The nanobody covered a patch of β-strands and adjoining loops on its target, a bacterial Rieske domain-containing protein, and reached across to the target's N-terminal segment. On this surface, leucines and a tryptophan lay among small polar side chains and an arginine. Every structure and binding effect described here was predicted by computation rather than measured.

Target sequence: MATPTTITGEHSLQRLTAAADRLDGVRRRDLSQGDWVLVTTKNSLYVICALGNDLYQVSGGYFDRKGLSPATTTINGCTWGGTAIKVDIVAGPGLFLEFGNRVLTTRIQNVRVLRAGQSLPH

Starting nanobody: EVQLVESGGGVVQPGRSLRLSCAASGFTVSSYLMSWVRQAPGKGLEWIGDIVGMGITVYNPSLKSLVTISRDDSTNTLYLQMNSLRAEDTAIYYCAKYSLANLNEADLWGKGTLVTVSS

Structure prediction before any mutation:
């Protein structure tokens, strides 16, 4: 059995590989209500839904370990590892995401955005 | 040992429904992005859909009305429900796992299960 190395479904590949996967991160202004952001660290997957009004529904990582998933929270932004926070970045590779409860992720490895109308359950 | 095992394939008549299973071992499926993918004879791989997190699903728009992906966390198993099967749904069906480091390329695949839609 050959192991596929690339998913070739035209609609899902093009849509799901939008530039957000390869940019400096997902900016707050680029998210609409209902958009999902997948954020990975070395050991965790966070699943984040934009709810509008700067609120997010979050599960995974810290929130799973504390039995809080899904939790509604704000996102303060991202940091490079110091105290300065880029408030306009929700998540970006190489950065640390800070939630409104001051919890920081470990270093972000990958970010993938699923846009509203494309991510809705059946 | 980390593996995915698809099952439930076979020969079915057009218009019938079929549910495929993907049993995972060596990791917890709810902790990763998971997909169903198929490959029809002579064609490239076609992404069917993803499941992630608390059961959030994303589907290939051309297949969205025909398929449903679900997951049973207690048995660590994914499912693909296919309805109103047509001859063009004949394919090998795979489940796939994505690593946390690369959400665009699967790092583990099953061996696949063949579905043949034939009268």
């Amino acid at each position: 059995m050959a192991t596929p190395t690339t998913i070739t479904g035209e609609h899902s590949l093009q849509r799901l590989t939008a530039a957000a996967d390869r940019l400096d991160g997902v900016r707050r202004r680029d998210l609409s209500q209902g958009d999902w952001v997948l954020v990975t660290t070395k050991n965790s997957l966070y699943v984040i839904c934009a709810l509008g009004n700067d609120l997010y529904q979050v599960s995974g990582g810290y929130f799973d370990r504390k039995g809080l998933s899904p939790a509604t929270t704000t996102i303060n932004g991202c940091t490079w590892g110091g105290t300065a926070i880029k408030v306009d970045i929700v998540a970006g590779p190489g950065l640390f995401l800070e939630f409104g409860n001051r919890v920081l992720t470990t270093r972000i490895q990958n970010v993938r955005v699923l846009r509203a109308g494309q991510s809705l359950p059946h | 040992e980390v593996q995915l095992v698809e099952s439930g394939g076979g020969v079915v008549q057009p218009g019938r429904s079929l549910r495929l299973s993907c049993a995972a071992s060596g990791f917890t499926v709810s902790s990763y992005l998971m997909s169903w993918v198929r490959q029809a004879p002579g064609k490239g791989l076609e992404w069917i859909g993803d499941i992630v997190g608390m059961g959030i699903t994303v589907y290939n728009p051309s297949l969205k009305s025909l398929v449903t992906i679900s997951r049973d966390d207690s048995t660590n198993t994914l499912y693909l429900q296919m309805n109103s099967l047509r001859a063009e749904d004949t394919a090998i069906y795979y489940c796939a796992k994505y690593s946390l480091a690369n959400l665009n390329e699967a790092d583990l695949w099953g061996k696949g299960t063949l579905v043949t839609v034939s009268s």

In the starting model, binder Leu33 and Val52 rested on target Leu38, and binder Asp50 formed a salt bridge with target Arg112. The binder's CDR2 also met target Trp36, Ser59 and Leu114, while its CDR3 lay around target Thr40. Each design made one substitution in the reference, the best binder up to that point.

## Design 1: Tyr32Arg

With Tyr32Arg, the nanobody was predicted to bind much like the reference. Both residues at this CDR1 position only grazed target Leu45. The pose shifted, giving binder Asp50 a salt bridge to target Arg15 but separating binder Pro61 from target His11. Tyrosine was retained.

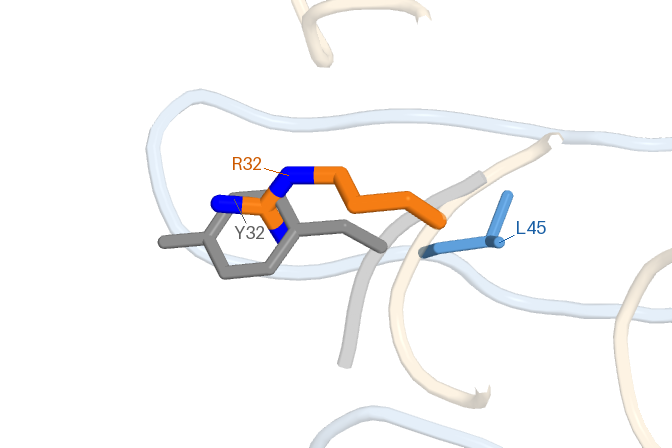
Tyr32Arg beside target Leu45, with the old side chain gray, the new one orange and the target blue. Each close-up shows one of several predicted models, with close polar atoms joined by dashes; the text follows the consensus of the predictions, so the two can differ.

## Design 2: Asn104Leu

Asn104Leu weakened the predicted interaction and was dropped. The CDR3 asparagine had lightly touched target Thr17, Asp21 and Arg112, whereas the variant could not be placed reliably. Leucine may have been a poor match for those polar neighbours.

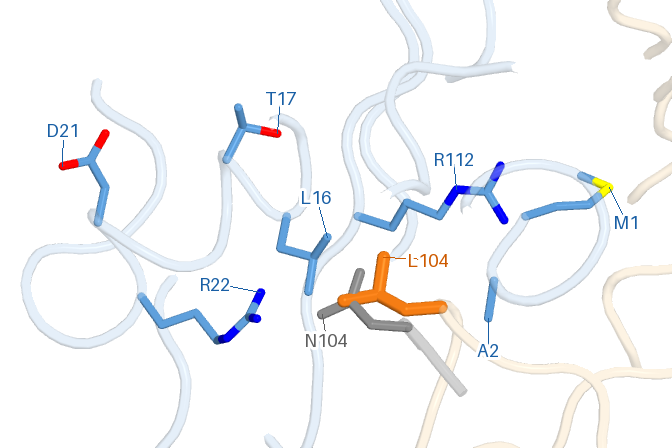
Asn104Leu among target residues including Thr17, Asp21 and Arg112.

## Design 3: Leu103Tyr

Applied to the reference, Leu103Tyr strongly disfavored modelled binding and was set aside. This CDR3 leucine had lain against target Thr40, Asn110 and Arg112, making backbone hydrogen bonds to the last two. No dependable pose emerged with tyrosine, whose bulk perhaps obstructed that close approach.

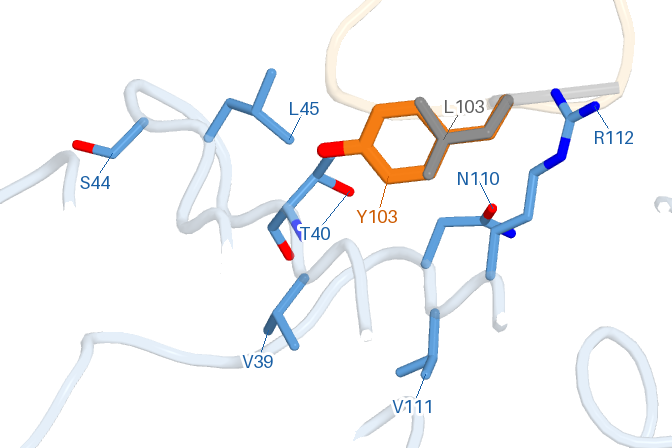
Leu103Tyr laid onto the earlier pose, near target Thr40, Asn110 and Arg112.

## Design 4: Tyr59Glu

Tyr59Glu had no appreciable effect on computed binding and was not kept. Neither residue at this CDR2 position made lasting contact with the target, which probably explained why a new charge was tolerated.

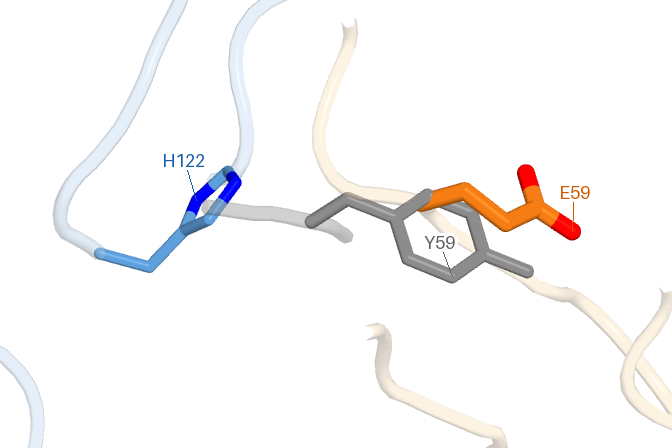
Tyr59Glu with target His122.

## Design 5: Gly53Phe

Gly53Phe weakened predicted binding, so glycine stayed. This CDR2 residue had just brushed target Val47, and the variant had no convincing pose. The ring may have lacked room, or the loop may have needed glycine's backbone freedom.

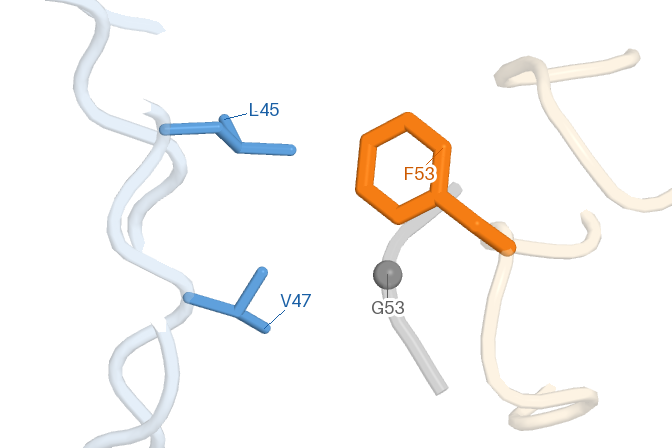
Gly53Phe beside target Leu45 and Val47.

## Design 6: Ala101Thr

With Ala101Thr, the nanobody was expected to bind more loosely, and the reference stood. The CDR3 alanine had skirted target Gln109 and Asn110, and threonine left the complex poorly defined. Its β-branch may have disturbed the loop, although such sparse contacts offered little explanation.

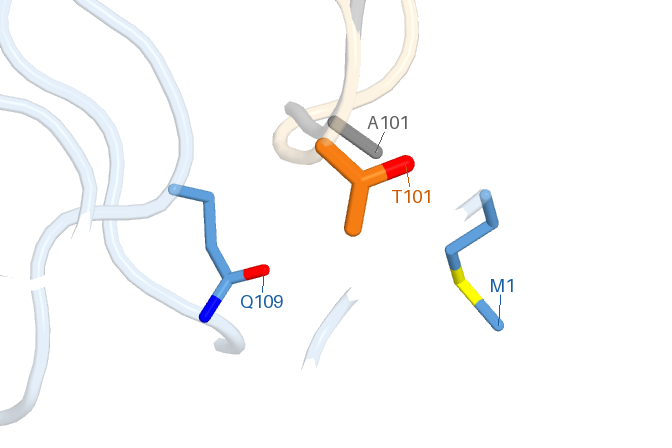
Ala101Thr with target Met1 and Gln109.

## Design 7: Val58Phe

Val58Phe greatly strengthened the predicted interaction. The CDR2 valine had packed only against target Leu114, whereas phenylalanine, in a shifted pose, reached target Trp36 as well. Its larger aromatic face probably covered more of this hydrophobic patch, shielding it from water. This design became the reference.

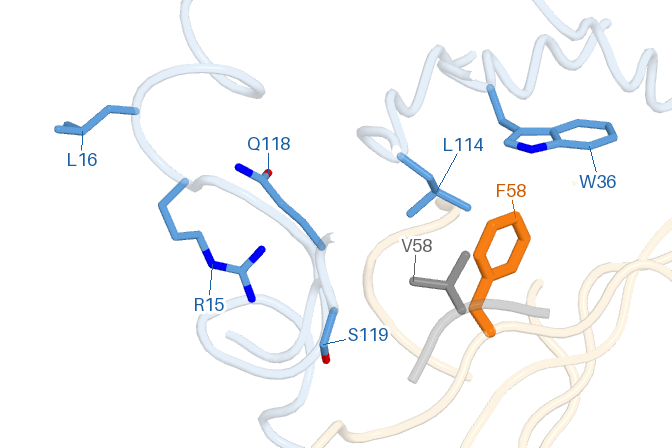
Val58Phe among target residues including Trp36 and Leu114.

## Design 8: Glu105His

Applied to the new reference, Glu105His was roughly neutral for computed binding and was not adopted. The CDR3 glutamate had only skimmed target Thr5, and histidine found no steady partner. Binder Val37 and Met54 lost contact with target Ile7 and Pro70, respectively, at little apparent cost.

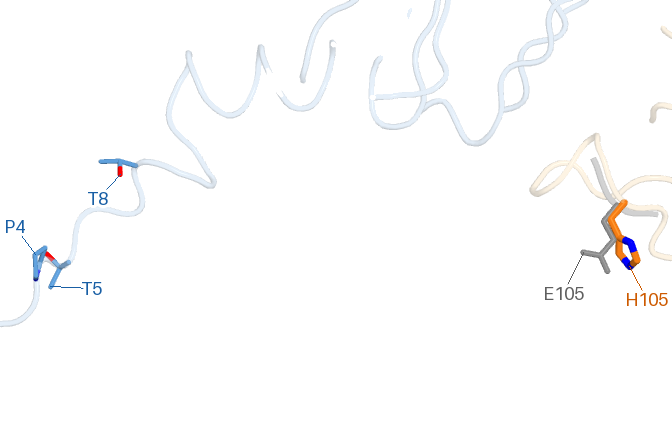
Glu105His with target Pro4, Thr5 and Thr8.

## Design 9: Val52Thr

Val52Thr sharply weakened predicted binding and was discarded. The CDR2 valine had nestled against target Leu38 and Leu45, while the variant's placement was uncertain. Threonine has nearly the same shape but replaces a methyl with a hydroxyl, so the likely cost was burying a polar group against two leucines.

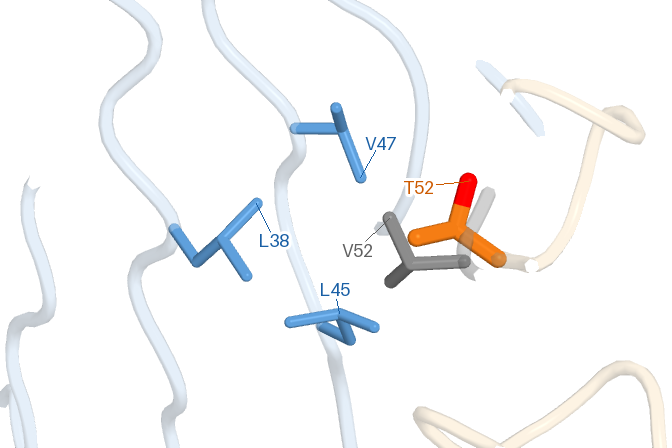
Val52Thr beside target Leu38, Leu45 and Val47.

## Design 10: Leu103Tyr

Leu103Tyr, now combined with binder Phe58, again greatly weakened modelled binding. In this reference the leucine contacted target Leu38 in addition to Thr40, Asn110 and Arg112, and still made its backbone hydrogen bonds. Tyrosine once more gave no reliable pose, consistent with a snug site, and leucine was retained.

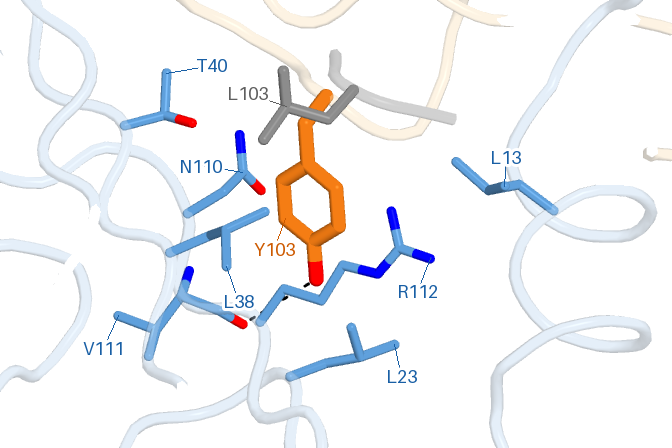
Leu103Tyr among target residues including Leu38, Thr40, Asn110 and Arg112.

## Design 11: Tyr32Arg

With Tyr32Arg added to Val58Phe, the nanobody was predicted to bind about as well as the reference, which stayed. Contact between this CDR1 position and target Leu45 remained marginal. The pose moved and binder Trp109 left target Pro4, suggesting that this framework contact was dispensable.

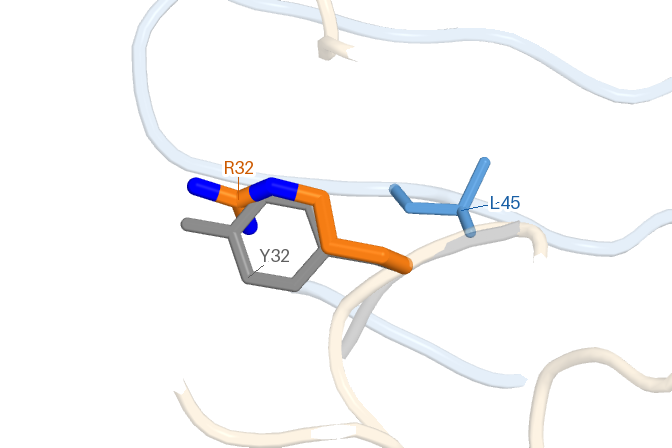
Tyr32Arg beside target Leu45.

## Design 12: Gly53Val

Gly53Val severely weakened the computed interaction and was dropped. Glycine's faint contact with target Val47 gave way to an unresolved pose. Since both an aromatic and a branched side chain had been unfavorable, this CDR2 position seemed to need glycine's small size or flexibility.

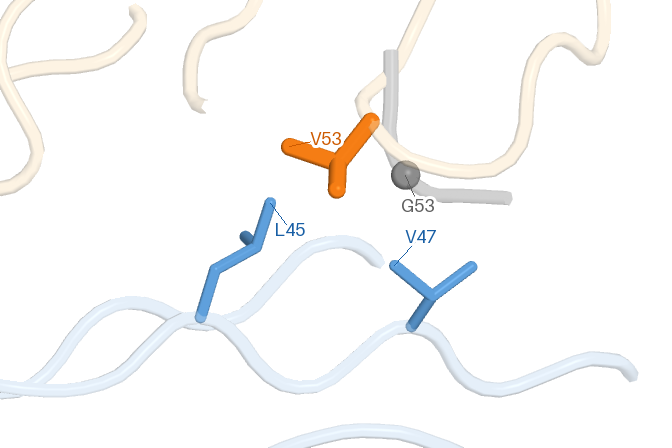
Gly53Val beside target Leu45 and Val47.

## Design 13: Tyr98Glu

Applied to the reference, Tyr98Glu strongly disfavored predicted binding and was rejected. The CDR3 tyrosine had only brushed target Ile7 and His11, and the variant could not be positioned with confidence. Those contacts did not explain so large a loss; the ring may instead have supported the binder's own loop.

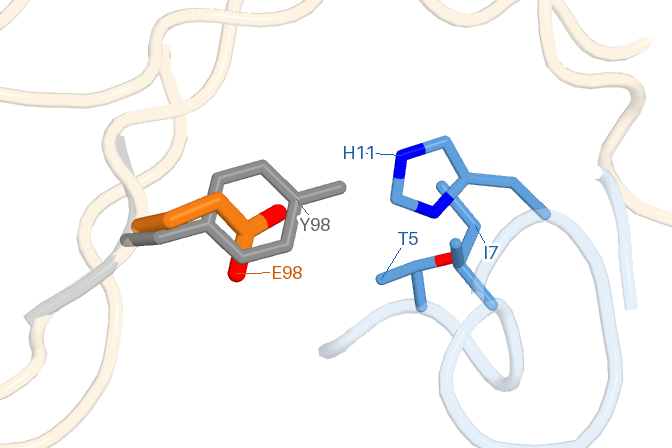
Tyr98Glu laid onto the earlier pose, with target Thr5, Ile7 and His11.

## Design 14: Ser31Phe

Ser31Phe greatly weakened modelled binding and was not kept. Either residue at this CDR1 position scarcely reached target Leu45, but the pose changed. Binder Phe58 gained target Ser119, while binder Val37, Val52 and Trp109 lost target Ile7, Leu38 and Pro4, respectively. The damage was therefore probably indirect, arising from looser hydrophobic packing elsewhere.

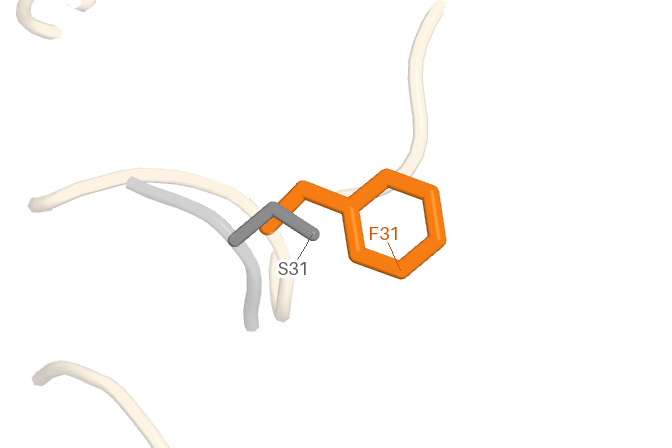
Ser31Phe, with no target residue near enough to be drawn.

## Design 15: Met54Ser

Met54Ser substantially weakened predicted binding, so methionine stayed. Its long, flexible side chain had stretched from CDR2 across target Ser59, Ser69 and Pro70. Serine gave no trustworthy pose and was presumably too short and polar to cover the same surface.

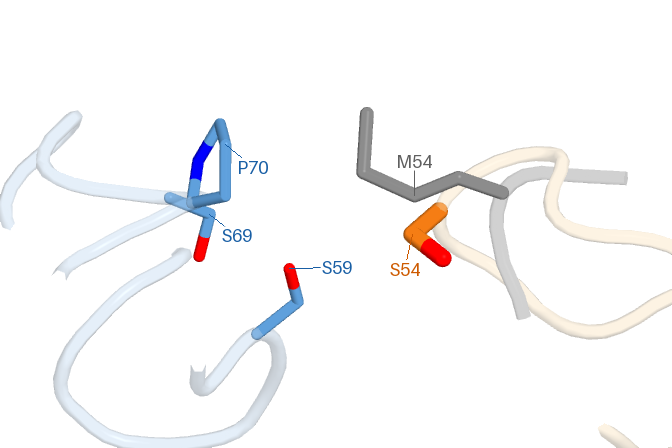
Met54Ser with target Ser59, Ser69 and Pro70.

## Design 16: Asn104Phe

With Asn104Phe, the nanobody was predicted to bind more tightly and became the reference. The CDR3 asparagine had made glancing contacts with target Ile7, Arg15, Asn110 and Arg112. Phenylalanine settled against that last arginine, while the pose shifted and binder Trp109 lost target Pro4. An aromatic face can attract arginine's positive charge as leucine cannot, which might explain the contrast with Asn104Leu, although that design had a different reference.

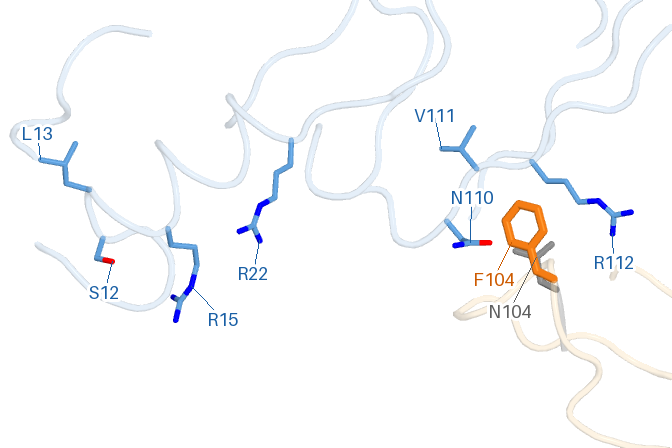
Asn104Phe among target residues including Arg15, Asn110 and Arg112.

## Design 17: Phe58Lys

Phe58Lys greatly weakened the predicted interaction and was discarded. In a shifted pose, the CDR2 lysine still lay against target Leu114 and added a hydrogen bond to the backbone of target Arg115, but it lost target Trp36. The new bond apparently could not replace the aromatic packing.

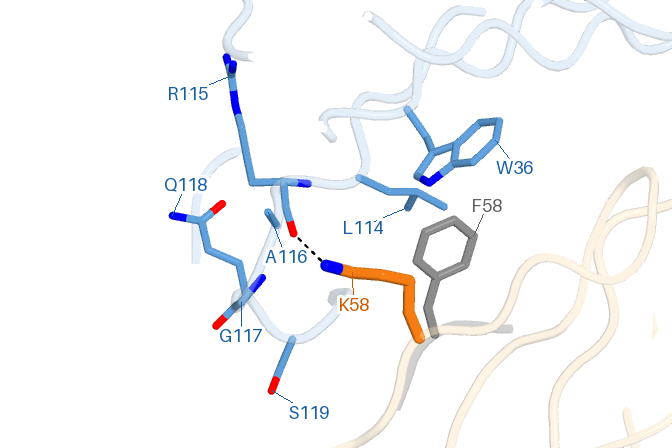
Phe58Lys among target residues including Trp36, Leu114 and Arg115.

## The resulting interface

The best design carried Val58Phe and Asn104Phe. It was predicted to bind far better than the starting nanobody, with moderate confidence in the modelled interface.

Final nanobody: EVQLVESGGGVVQPGRSLRLSCAASGFTVSSYLMSWVRQAPGKGLEWIGDIVGMGITFYNPSLKSLVTISRDDSTNTLYLQMNSLRAEDTAIYYCAKYSLANLFEADLWGKGTLVTVSS

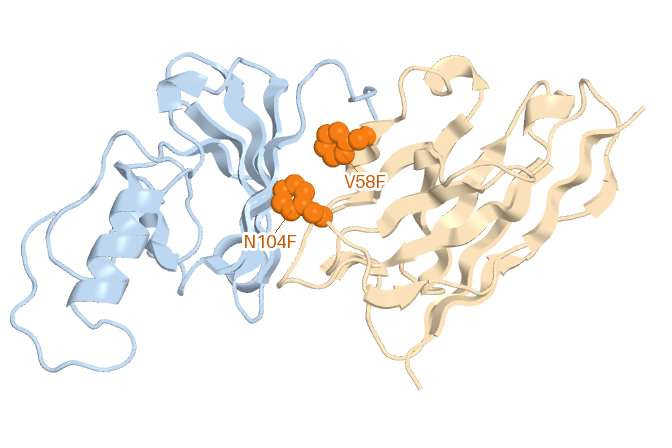
The final complex, with the target pale blue, the binder pale orange and the side chains changed by Val58Phe and Asn104Phe as orange spheres.

The predictions favored an interface carried mainly by CDR2 and CDR3. In CDR2, they favored an aromatic ring at position 58 against target Trp36 and Leu114, a nonpolar valine at 52 against target Leu38, glycine at 53, and a long methionine at 54 reaching target Ser59 and Pro70. In CDR3, they favored leucine at 103, with its backbone bonds to target Asn110 and Arg112, and phenylalanine at 104 against the same arginine. Binder Leu33, Asp50, Ile56 and Leu100 also made contacts but were never varied.

Binder positions 32, 59 and 105 tolerated the substitutions tried, without gain. Light contact did not guarantee such freedom, however: the predictions disfavored added bulk at binder positions 31, 53 and 101, glutamate at 98 and leucine at 104. Within the binder's contact surface, they argued against tyrosine at 103 and against polar replacements at 52, 54 and 58.